The chromo domain of Drosophila melanogaster chromodomain-helicase-DNA-binding protein 3 posed a mixed chemical problem. Aromatic rings on a short helix and nearby strands lay among charged side chains, so an antibody Fv had to cover nonpolar surface while satisfying polar groups. All structures and effects described here were computed predictions, unverified by experiment.

Target: GKAEKILSWRWALDRSVELRTSKGEKRREYFIKWHGMSYWHCEWIPEGQMLLHHASMVASFQRRSDMEEPSLE

Starting design: VH: QVQLVQSGAEVKKPGASVKVSCKGSGYTLTNSFIHWVRQAPGQRLEWIGEIFTADGETKYNQKFKGRVTLTVDISASTAYMELSSLRSEDTAVYYCARRDFERGIRGLAIWGQGTLVTVSS VL: DVVMTQSPLSLPVTPGEPASISCRSSQSLLDSNGNNYLNWYLQKPGQSPQLLIYGASNRASGVPDRFSGSGSGTDFTLKISRVEAEDVGVYYCMQVLQYPPTFGQGTKVEIK

Here is the predicted structure of the unmutated complex.
């Protein structure tokens, strides 16, 4: 789908995906509202995937958010 | 433990308005989906609307469009539902509820205790 | 609106016996990823509803494993493998795929 906006973020809690190919960096995930879909369809998307097509949206969200402490919902 | 605590019962006359509060306890209402659902005596549950507390975005059941307003006061950790132009058929228990989106649950996991609103002449 | 139809509307049960509740939707609740947007709730006498099942078949936290959900698309079932006295109340299905979310009429489960 096409991302409409980012609602929240978290550190990835499940390490089933091992993306330590570069520097062993922690992964952020973003809670995404999809264009044309209800809020019930929102889902957690890895940062790498968001950066492929939505880098400006991620940057905008980071500027207005506290990236030290994720929102715990 | 997360709880939603609602304001007390209300008795109103037809044509009046009511504003029900829903306060988050043990938890701040930032980045929350708060839903409102009502139940008239002996009737099924009926969804009224939802609000995303971070941006105030709302979605309403069209049955109530024009009569219902959902708001949030982040600093008070409180969501509000206001219903205007009350009629006797608006007599119901009104619930607020929250979904647990952090675990990907597409359901209303936490409910307030309910607020009885009685509309009578 | 998506219409949700439950049967039966009244279900007298003997403790220790199984119970089964049907819910049908007027439209498919299955999305392109294979998820069913169907919840089950129990409202015990004098209480708020409590979530039992989400996604048609996933038990919510703290829900005993005697409760199970099944079905897909338009036809869904809630089963209680062995009814206990604390299971009395009204059971509602709820679709959350389309706005507005809608509930079934409820199934009142009571001890006969």
């Amino acid at each position: 789908g096409k991302a409409e906006k980012i609602l929240s973020w978290r550190w990835a809690l499940d390490r089933s995906v091992e993306l330590r190919t570069s520097k062993g960096e922690k992964r952020r995930e973003y809670f995404i509202k999809w264009h044309g879909m209800s809020y019930w369809h929102c889902e957690w998307i890895p940062e790498g995937q968001m950066l492929l097509h939505h880098a400006s949206m991620v940057a905008s969200f980071q500027r207005r958010s506290d990236m030290e402490e994720p929102s715990l919902e | 433990q997360v709880q939603l605590v609602q304001s007390g019962a209300e008795v109103k006359k037809p044509g009046a308005s009511v504003k029900v509060s829903c306060k988050g306890s043990g938890y701040t209402l930032t980045n929350s989906f708060i839903h409102w659902v009502r139940q008239a005596p002996g009737q099924r549950l009926e969804w009224i609307g939802e609000i995303f507390t971070a941006d105030g975005e709302t979605k309403y059941n069209q049955k109530f469009k024009g009569r219902v307003t959902l708001t949030v006061d982040i600093s008070a950790s409180t969501a509000y539902m206001e219903l205007s132009s009350l009629r006797s058929e608006d007599t119901a228990v009104y619930y607020c509820a929250r979904r647990d989106f952090e675990r990907g649950i597409r359901g209303l996991a936490i409910w307030g205790q309910g607020t009885l609103v009685t509309v009578s002449s | 609106d998506v219409v949700m139809t439950q049967s039966p509307l009244s279900l007298p049960v003997t403790p220790g016996e199984p119970a089964s509740i049907s819910c049908r939707s007027s439209q498919s609740l299955l999305d392109s990823n294979g998820n069913n947007y169907l919840n089950w709730y129990l409202q015990k006498p004098g209480q708020s509803p409590q979530l039992l099942i989400y996604g048609a078949s996933n038990r919510a936290s703290g829900v005993p494993d005697r409760f199970s959900g099944s079905g897909s698309g338009t036809d869904f079932t809630l089963k209680i493998s062995r009814v206990e006295a604390e299971d009395v109340g009204v059971y509602y299905c709820m679709q959350v795929l389309q706005y507005p979310p809608t509930f079934g009429q409820g199934t009142k489960v009571e001890i006969k």

Numbering is sequential along each chain. Binder residues carry VH or VL, and all others belong to the target. The parent sequence means the best design so far.

## Mutant 1: CDR-H3 and CDR-L3

VH R99P, VH G104F and VL L97D were flagged as a predicted affinity loss. VH Arg99 had hydrogen-bonded to the Tyr39 backbone and rested against Trp40, while the other two positions contributed little contact. The mutant could not be placed reliably, leaving the cause unresolved.

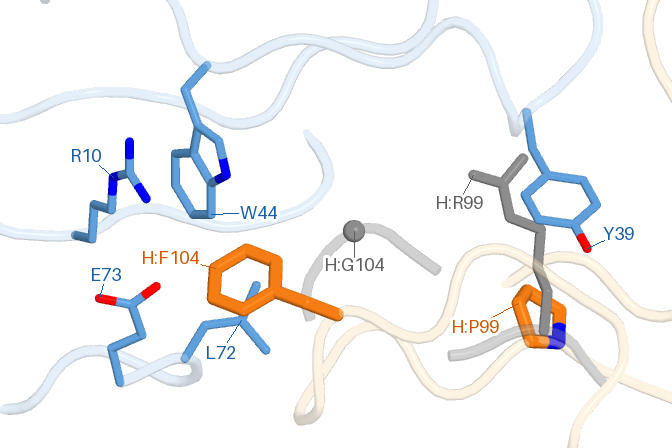
VH G104F and R99P near target Tyr39 and Trp44, with the old binder overlaid on the new pose, old side chains gray, new ones orange and target residues blue. In every panel, a dashed line is a polar contact in that particular model; the discussion ignores those that don't recur across predictions.

## Mutant 2: A shorter acid

Relative to the parent sequence, VH E57D strengthened the modelled association and was kept. In CDR-H2, aspartate preserved glutamate's salt bridge to Lys5 and contact with Tyr39, and added a hydrogen bond to that tyrosine. One less methylene probably positioned the carboxylate to serve both partners.

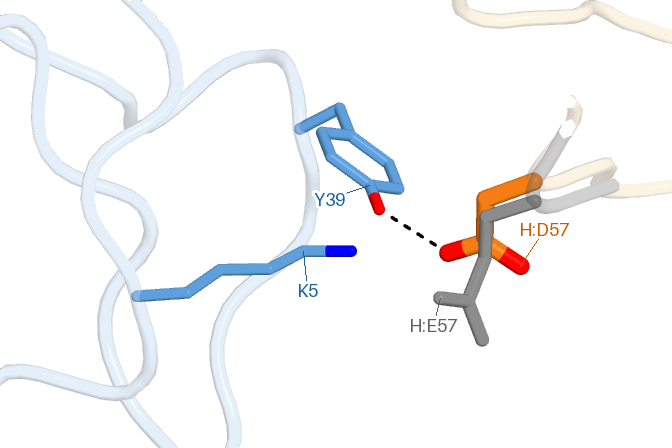
VH E57D with target Lys5 and Tyr39.

## Mutant 3: Two acids in CDR-L3

Together, VL L97E and VL P101D raised predicted affinity and were carried forward. Where leucine had grazed His41, VL Glu97 packed against it and formed backbone and side-chain hydrogen bonds. VL Asp101 exchanged proline's packing on Trp40 for a hydrogen bond. Both target rings offer NH donors that plausibly suited carboxylates, but neither mutation was tested alone.

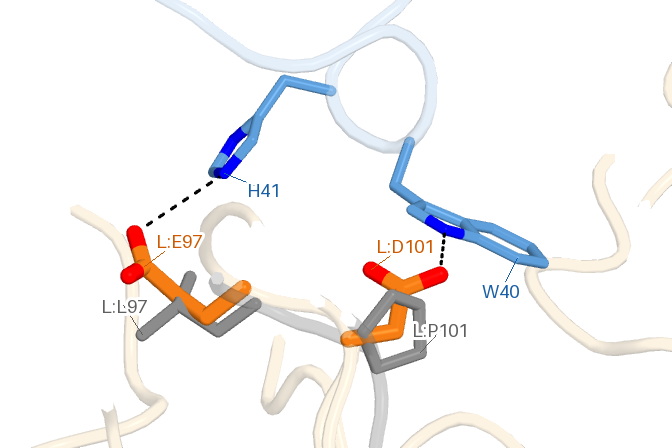
VL L97E and P101D with target Trp40 and His41.

## Mutant 4: Shifting charge

Carrying VH T28R, VL D31S and VL E97H, this mutant was expected to bind about as strongly as the parent sequence, which stood. VL His97 reproduced glutamate's contacts with His41, suggesting that negative charge was dispensable there. The other two positions remained peripheral.

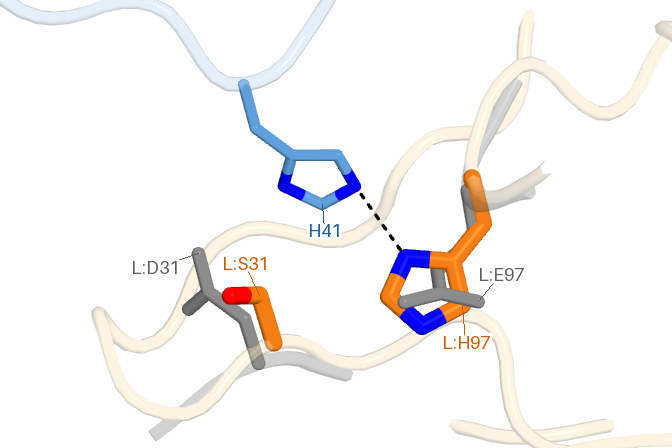
VL E97H and D31S with target His41.

## Mutant 5: Methionine in CDR-H1

Against the parent sequence, VH F33M was predicted to leave a poorer binder. Phenylalanine had contacted both Phe31 and Tyr39, whereas methionine reached only Tyr39. A flat, rigid ring probably fitted this aromatic patch better than a flexible chain.

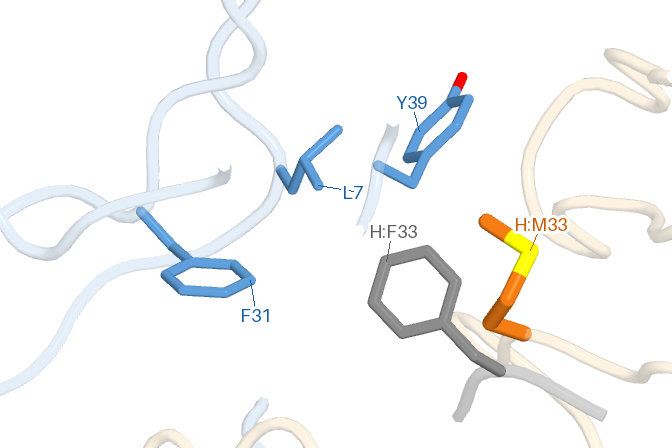
VH F33M with target Leu7, Phe31 and Tyr39.

## Mutant 6: Three aromatic rings

VH E50F, VH R106Y and VH G107F were flagged as a large predicted affinity loss. Previously, VH Glu50 had touched Tyr39, VH Arg106 had hydrogen-bonded to the Trp40 and Cys42 backbones, and VH Gly107 had brushed Trp40. Crowding was plausible, but no dependable complex emerged to show it.

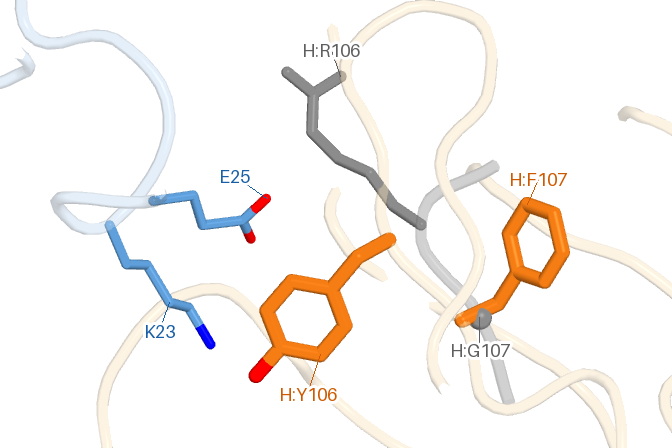
VH R106Y and G107F with target Lys23 and Glu25, the old binder overlaid on the new pose.

## Mutant 7: Proline alone

VH R99P by itself weakened the computed association relative to the parent sequence. Proline retained contact with Trp40 but lost the hydrogen bond to the Tyr39 backbone, and nearby VH Phe101 released Ser8 and Trp44. Its constrained backbone may have distorted CDR-H3.

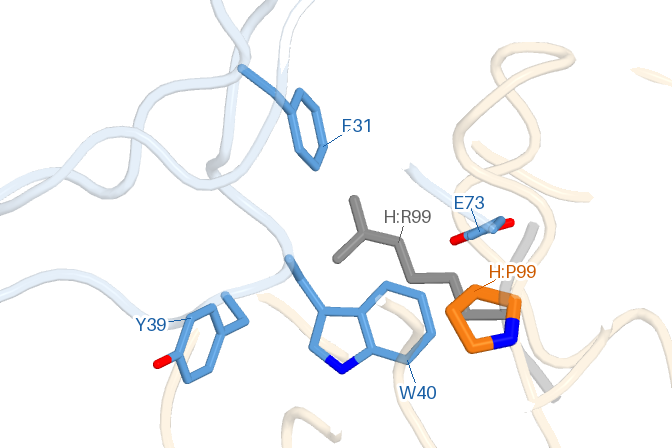
VH R99P with target Phe31, Tyr39 and Trp40.

## Mutant 8: Trimming polar groups

The combination of VH E102G, VL Y37F and VL V96I slightly raised predicted affinity and was adopted. VH Gly102 kept the backbone hydrogen bond to Arg10, which needed no side chain. VL Phe37 lost a hydrogen bond to His41 but still lay against it and Trp40, while VL Ile96 maintained contact with Trp40. A new hydrogen bond from VL Asn33 to Glu43 may have helped, although no single mutation could be credited.

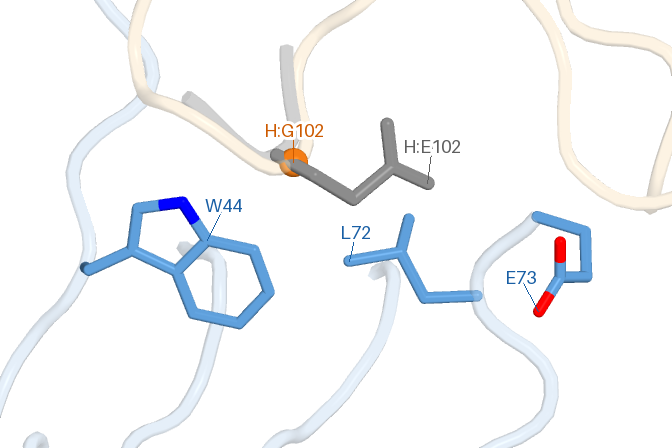
VH E102G with target Trp44, Leu72 and Glu73.

## Mutant 9: CDR-H2 and CDR-H3

With VH F52Y, VH R99N and VH A109P, modelled binding was about as strong as before, and the parent sequence stayed. VH Tyr52 added a hydrogen bond to the Leu7 backbone and contact with Tyr39. VH Asn99 still touched Trp40 but lost the bond to the Tyr39 backbone, and VH Pro109 made no stable contact. Gains and losses may have cancelled.

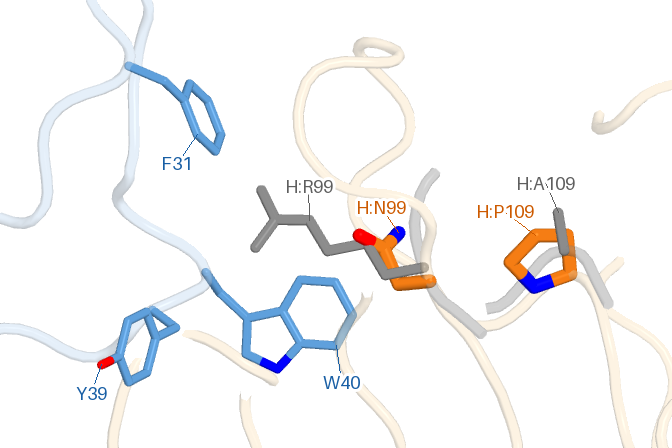
VH R99N and A109P with target Phe31, Tyr39 and Trp40.

## Mutant 10: Larger side chains

VH G102W, VL F37Y and VL I96Y were predicted to leave a far poorer binder than the parent sequence. No trustworthy pose was obtained. Because VL Tyr37 had been accommodated earlier, the likelier cause was bulk at VL 96, beside Trp40, or at VH 102, near Arg10.

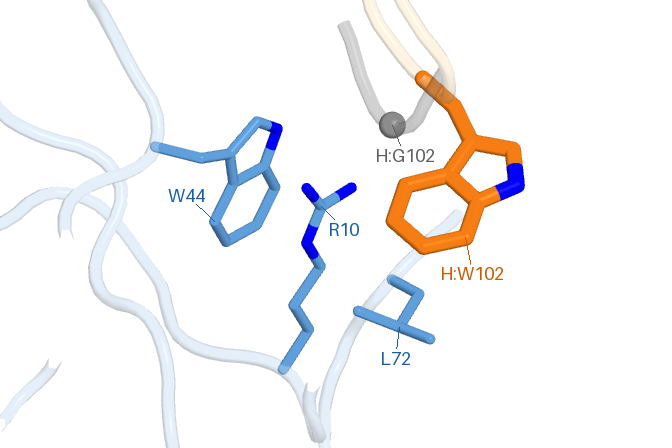
VH G102W with target Arg10, Trp44 and Leu72.

## Mutant 11: Valine in CDR-H3

VH F52Y, VH F101V and VH A109P were flagged as a slight predicted affinity gain and retained. VH Tyr52 spanned Leu7 and Tyr39, where phenylalanine had met only Leu7. VH Val101 kept Phe31 but traded Ser8 and Trp44 for Leu7, and VH Pro109 stayed off the interface. Meanwhile VH Arg99 lost its bond to Tyr39, and VH Asp57 neared the like-charged Glu4. These mixed changes did not clearly explain the gain.

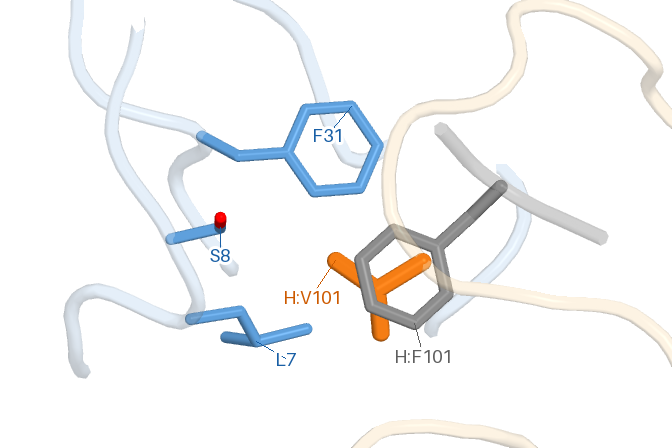
VH F101V with target Leu7, Ser8 and Phe31, the old binder overlaid on the new pose.

## Mutant 12: Lysine, phenylalanine and serine

Relative to the parent sequence, VH G102K, VH R106F and VL E97S weakened the modelled association. VH Lys102 reached Leu72 and Glu73, but VH Phe106 lost arginine's hydrogen bonds and only skimmed Trp40. VL Ser97 kept its backbone bond to His41 without the packing, and VH Arg103 approached the positive Arg10. Looser packing and repulsion may have acted together.

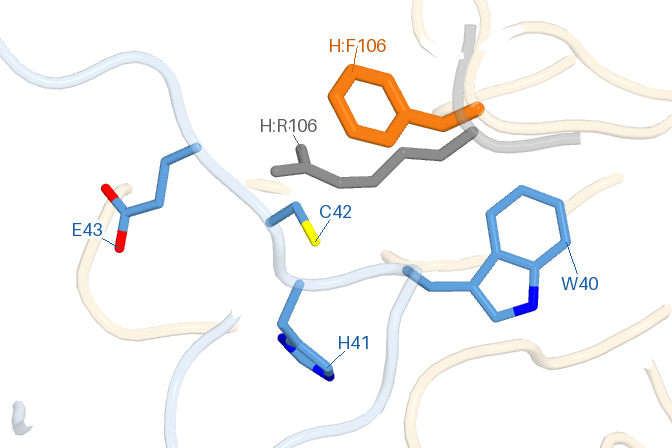
VH R106F with target Trp40, His41 and Cys42.

## Mutant 13: Around Tyr39

As a set, VH Y52F, VH R99V and VL Y99K probably lowered predicted affinity. Both VH replacements kept their packing partners. VL Lys99 still touched Ser38 but lost tyrosine's hydrogen bond to the Tyr39 backbone, and packing elsewhere thinned at Leu7, Tyr39 and His41. No single cause could be isolated.

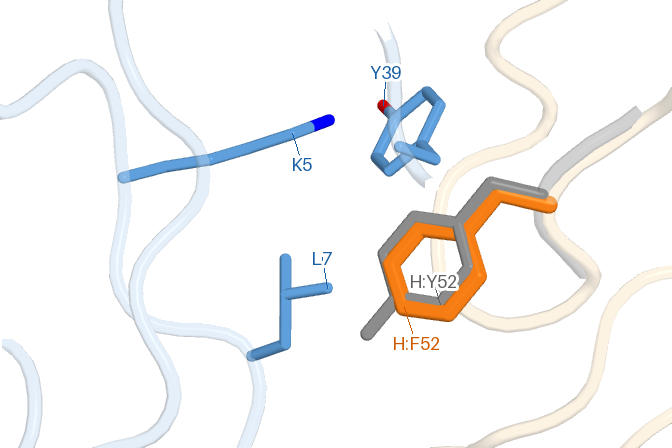
VH Y52F with target Lys5, Leu7 and Tyr39.

## Mutant 14: Histidine and two acids

The mutant bearing VH R99H, VH G102D and VL Y99E was computed to bind about as strongly as the parent sequence and was set aside. VH His99 stayed against Trp40, while VH Asp102 gained hydrogen bonds to Ser8 and Ser71. These may have offset the bond to the Tyr39 backbone lost at VL 99.

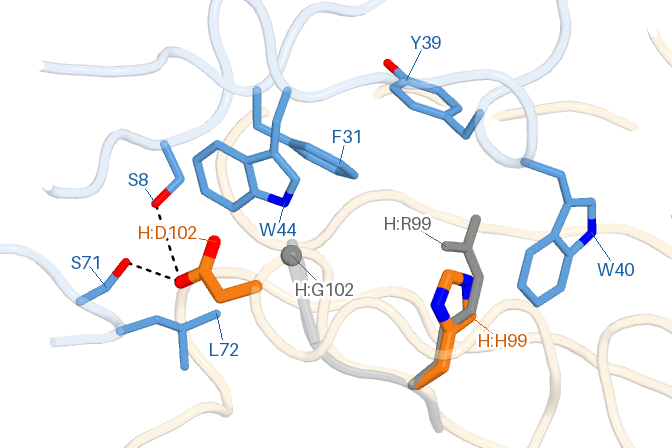
VH G102D and R99H with target Ser8, Trp40 and Ser71.

## Mutant 15: Glycine to isoleucine

Against the parent sequence, VH G102I was predicted to leave binding essentially unchanged and was not kept. Glycine had scarcely reached Phe31 and Trp44, whereas isoleucine contacted Ser8, Ser71, Leu72 and Glu73, with a backbone hydrogen bond to the last. Ordering the target's chain end may have cost what those contacts returned.

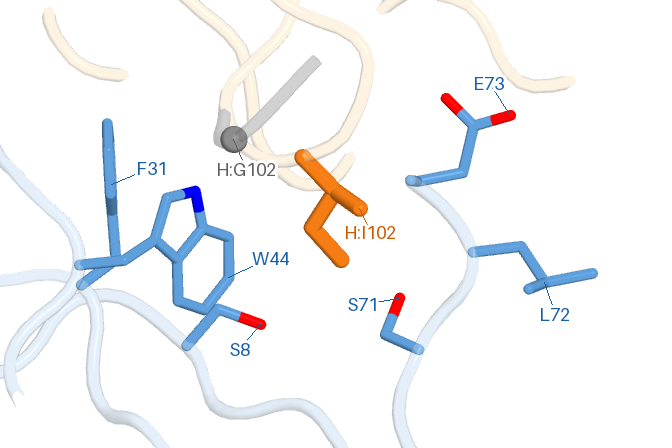
VH G102I with target Ser8, Ser71, Leu72 and Glu73.

## Mutant 16: Removing two charges

VH R106L and VL E97Q were flagged as roughly neutral for predicted affinity, so the parent sequence remained. VH Leu106 gave up the bonds to the Trp40 and Cys42 backbones and most contact with Trp40. VL Gln97 replaced packing against His41 with a side-chain hydrogen bond. Either this compensated, or arginine's contacts mattered less than they appeared to.

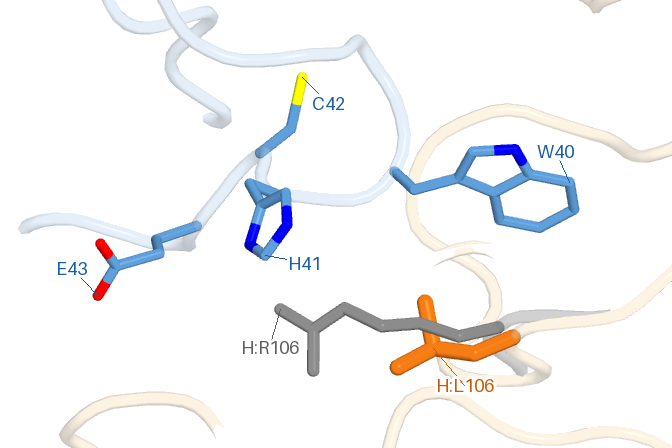
VH R106L with target Trp40, His41 and Cys42.

## What the target favored

The best design was mutant 11, predicted to bind far better than the start, with a confidently modelled interface. It carried VH F52Y, E57D, F101V, E102G and A109P, and VL Y37F, V96I, L97E and P101D.

Final design: VH: QVQLVQSGAEVKKPGASVKVSCKGSGYTLTNSFIHWVRQAPGQRLEWIGEIYTADGDTKYNQKFKGRVTLTVDISASTAYMELSSLRSEDTAVYYCARRDVGRGIRGLPIWGQGTLVTVSS VL: DVVMTQSPLSLPVTPGEPASISCRSSQSLLDSNGNNFLNWYLQKPGQSPQLLIYGASNRASGVPDRFSGSGSGTDFTLKISRVEAEDVGVYYCMQIEQYPDTFGQGTKVEIK

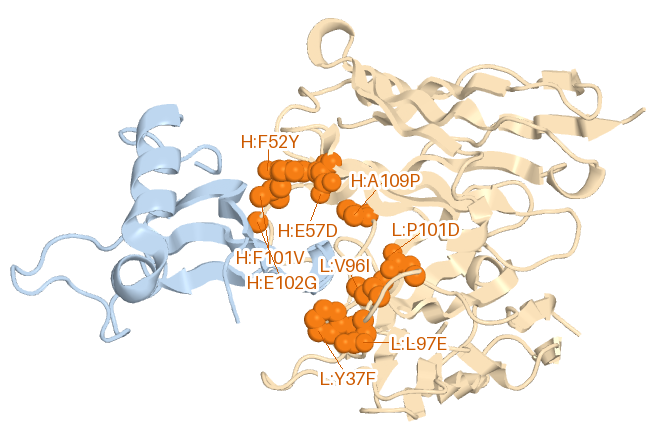
The final complex, with the target pale blue, the binder pale orange and side chains that differ from the start as orange spheres.

The predictions favored a binder centred on the helical Tyr39, Trp40 and His41. Single mutations gave the clearest lessons: an aromatic ring at VH 33 against Tyr39, and a short acid at VH 57 linking Tyr39 to Lys5. Grouped mutations supported nonpolar side chains at VL 37 and VL 96 around Trp40, a hydrogen-bond acceptor at VL 101, and a polar residue at VL 97 long enough to engage His41. Tyrosine at VH 52 and valine at VH 101 covered Leu7.

The predictions disfavored proline at VH 99 and combinations that introduced several large rings around the helix, while extra contacts with the target's chain end brought no evident benefit.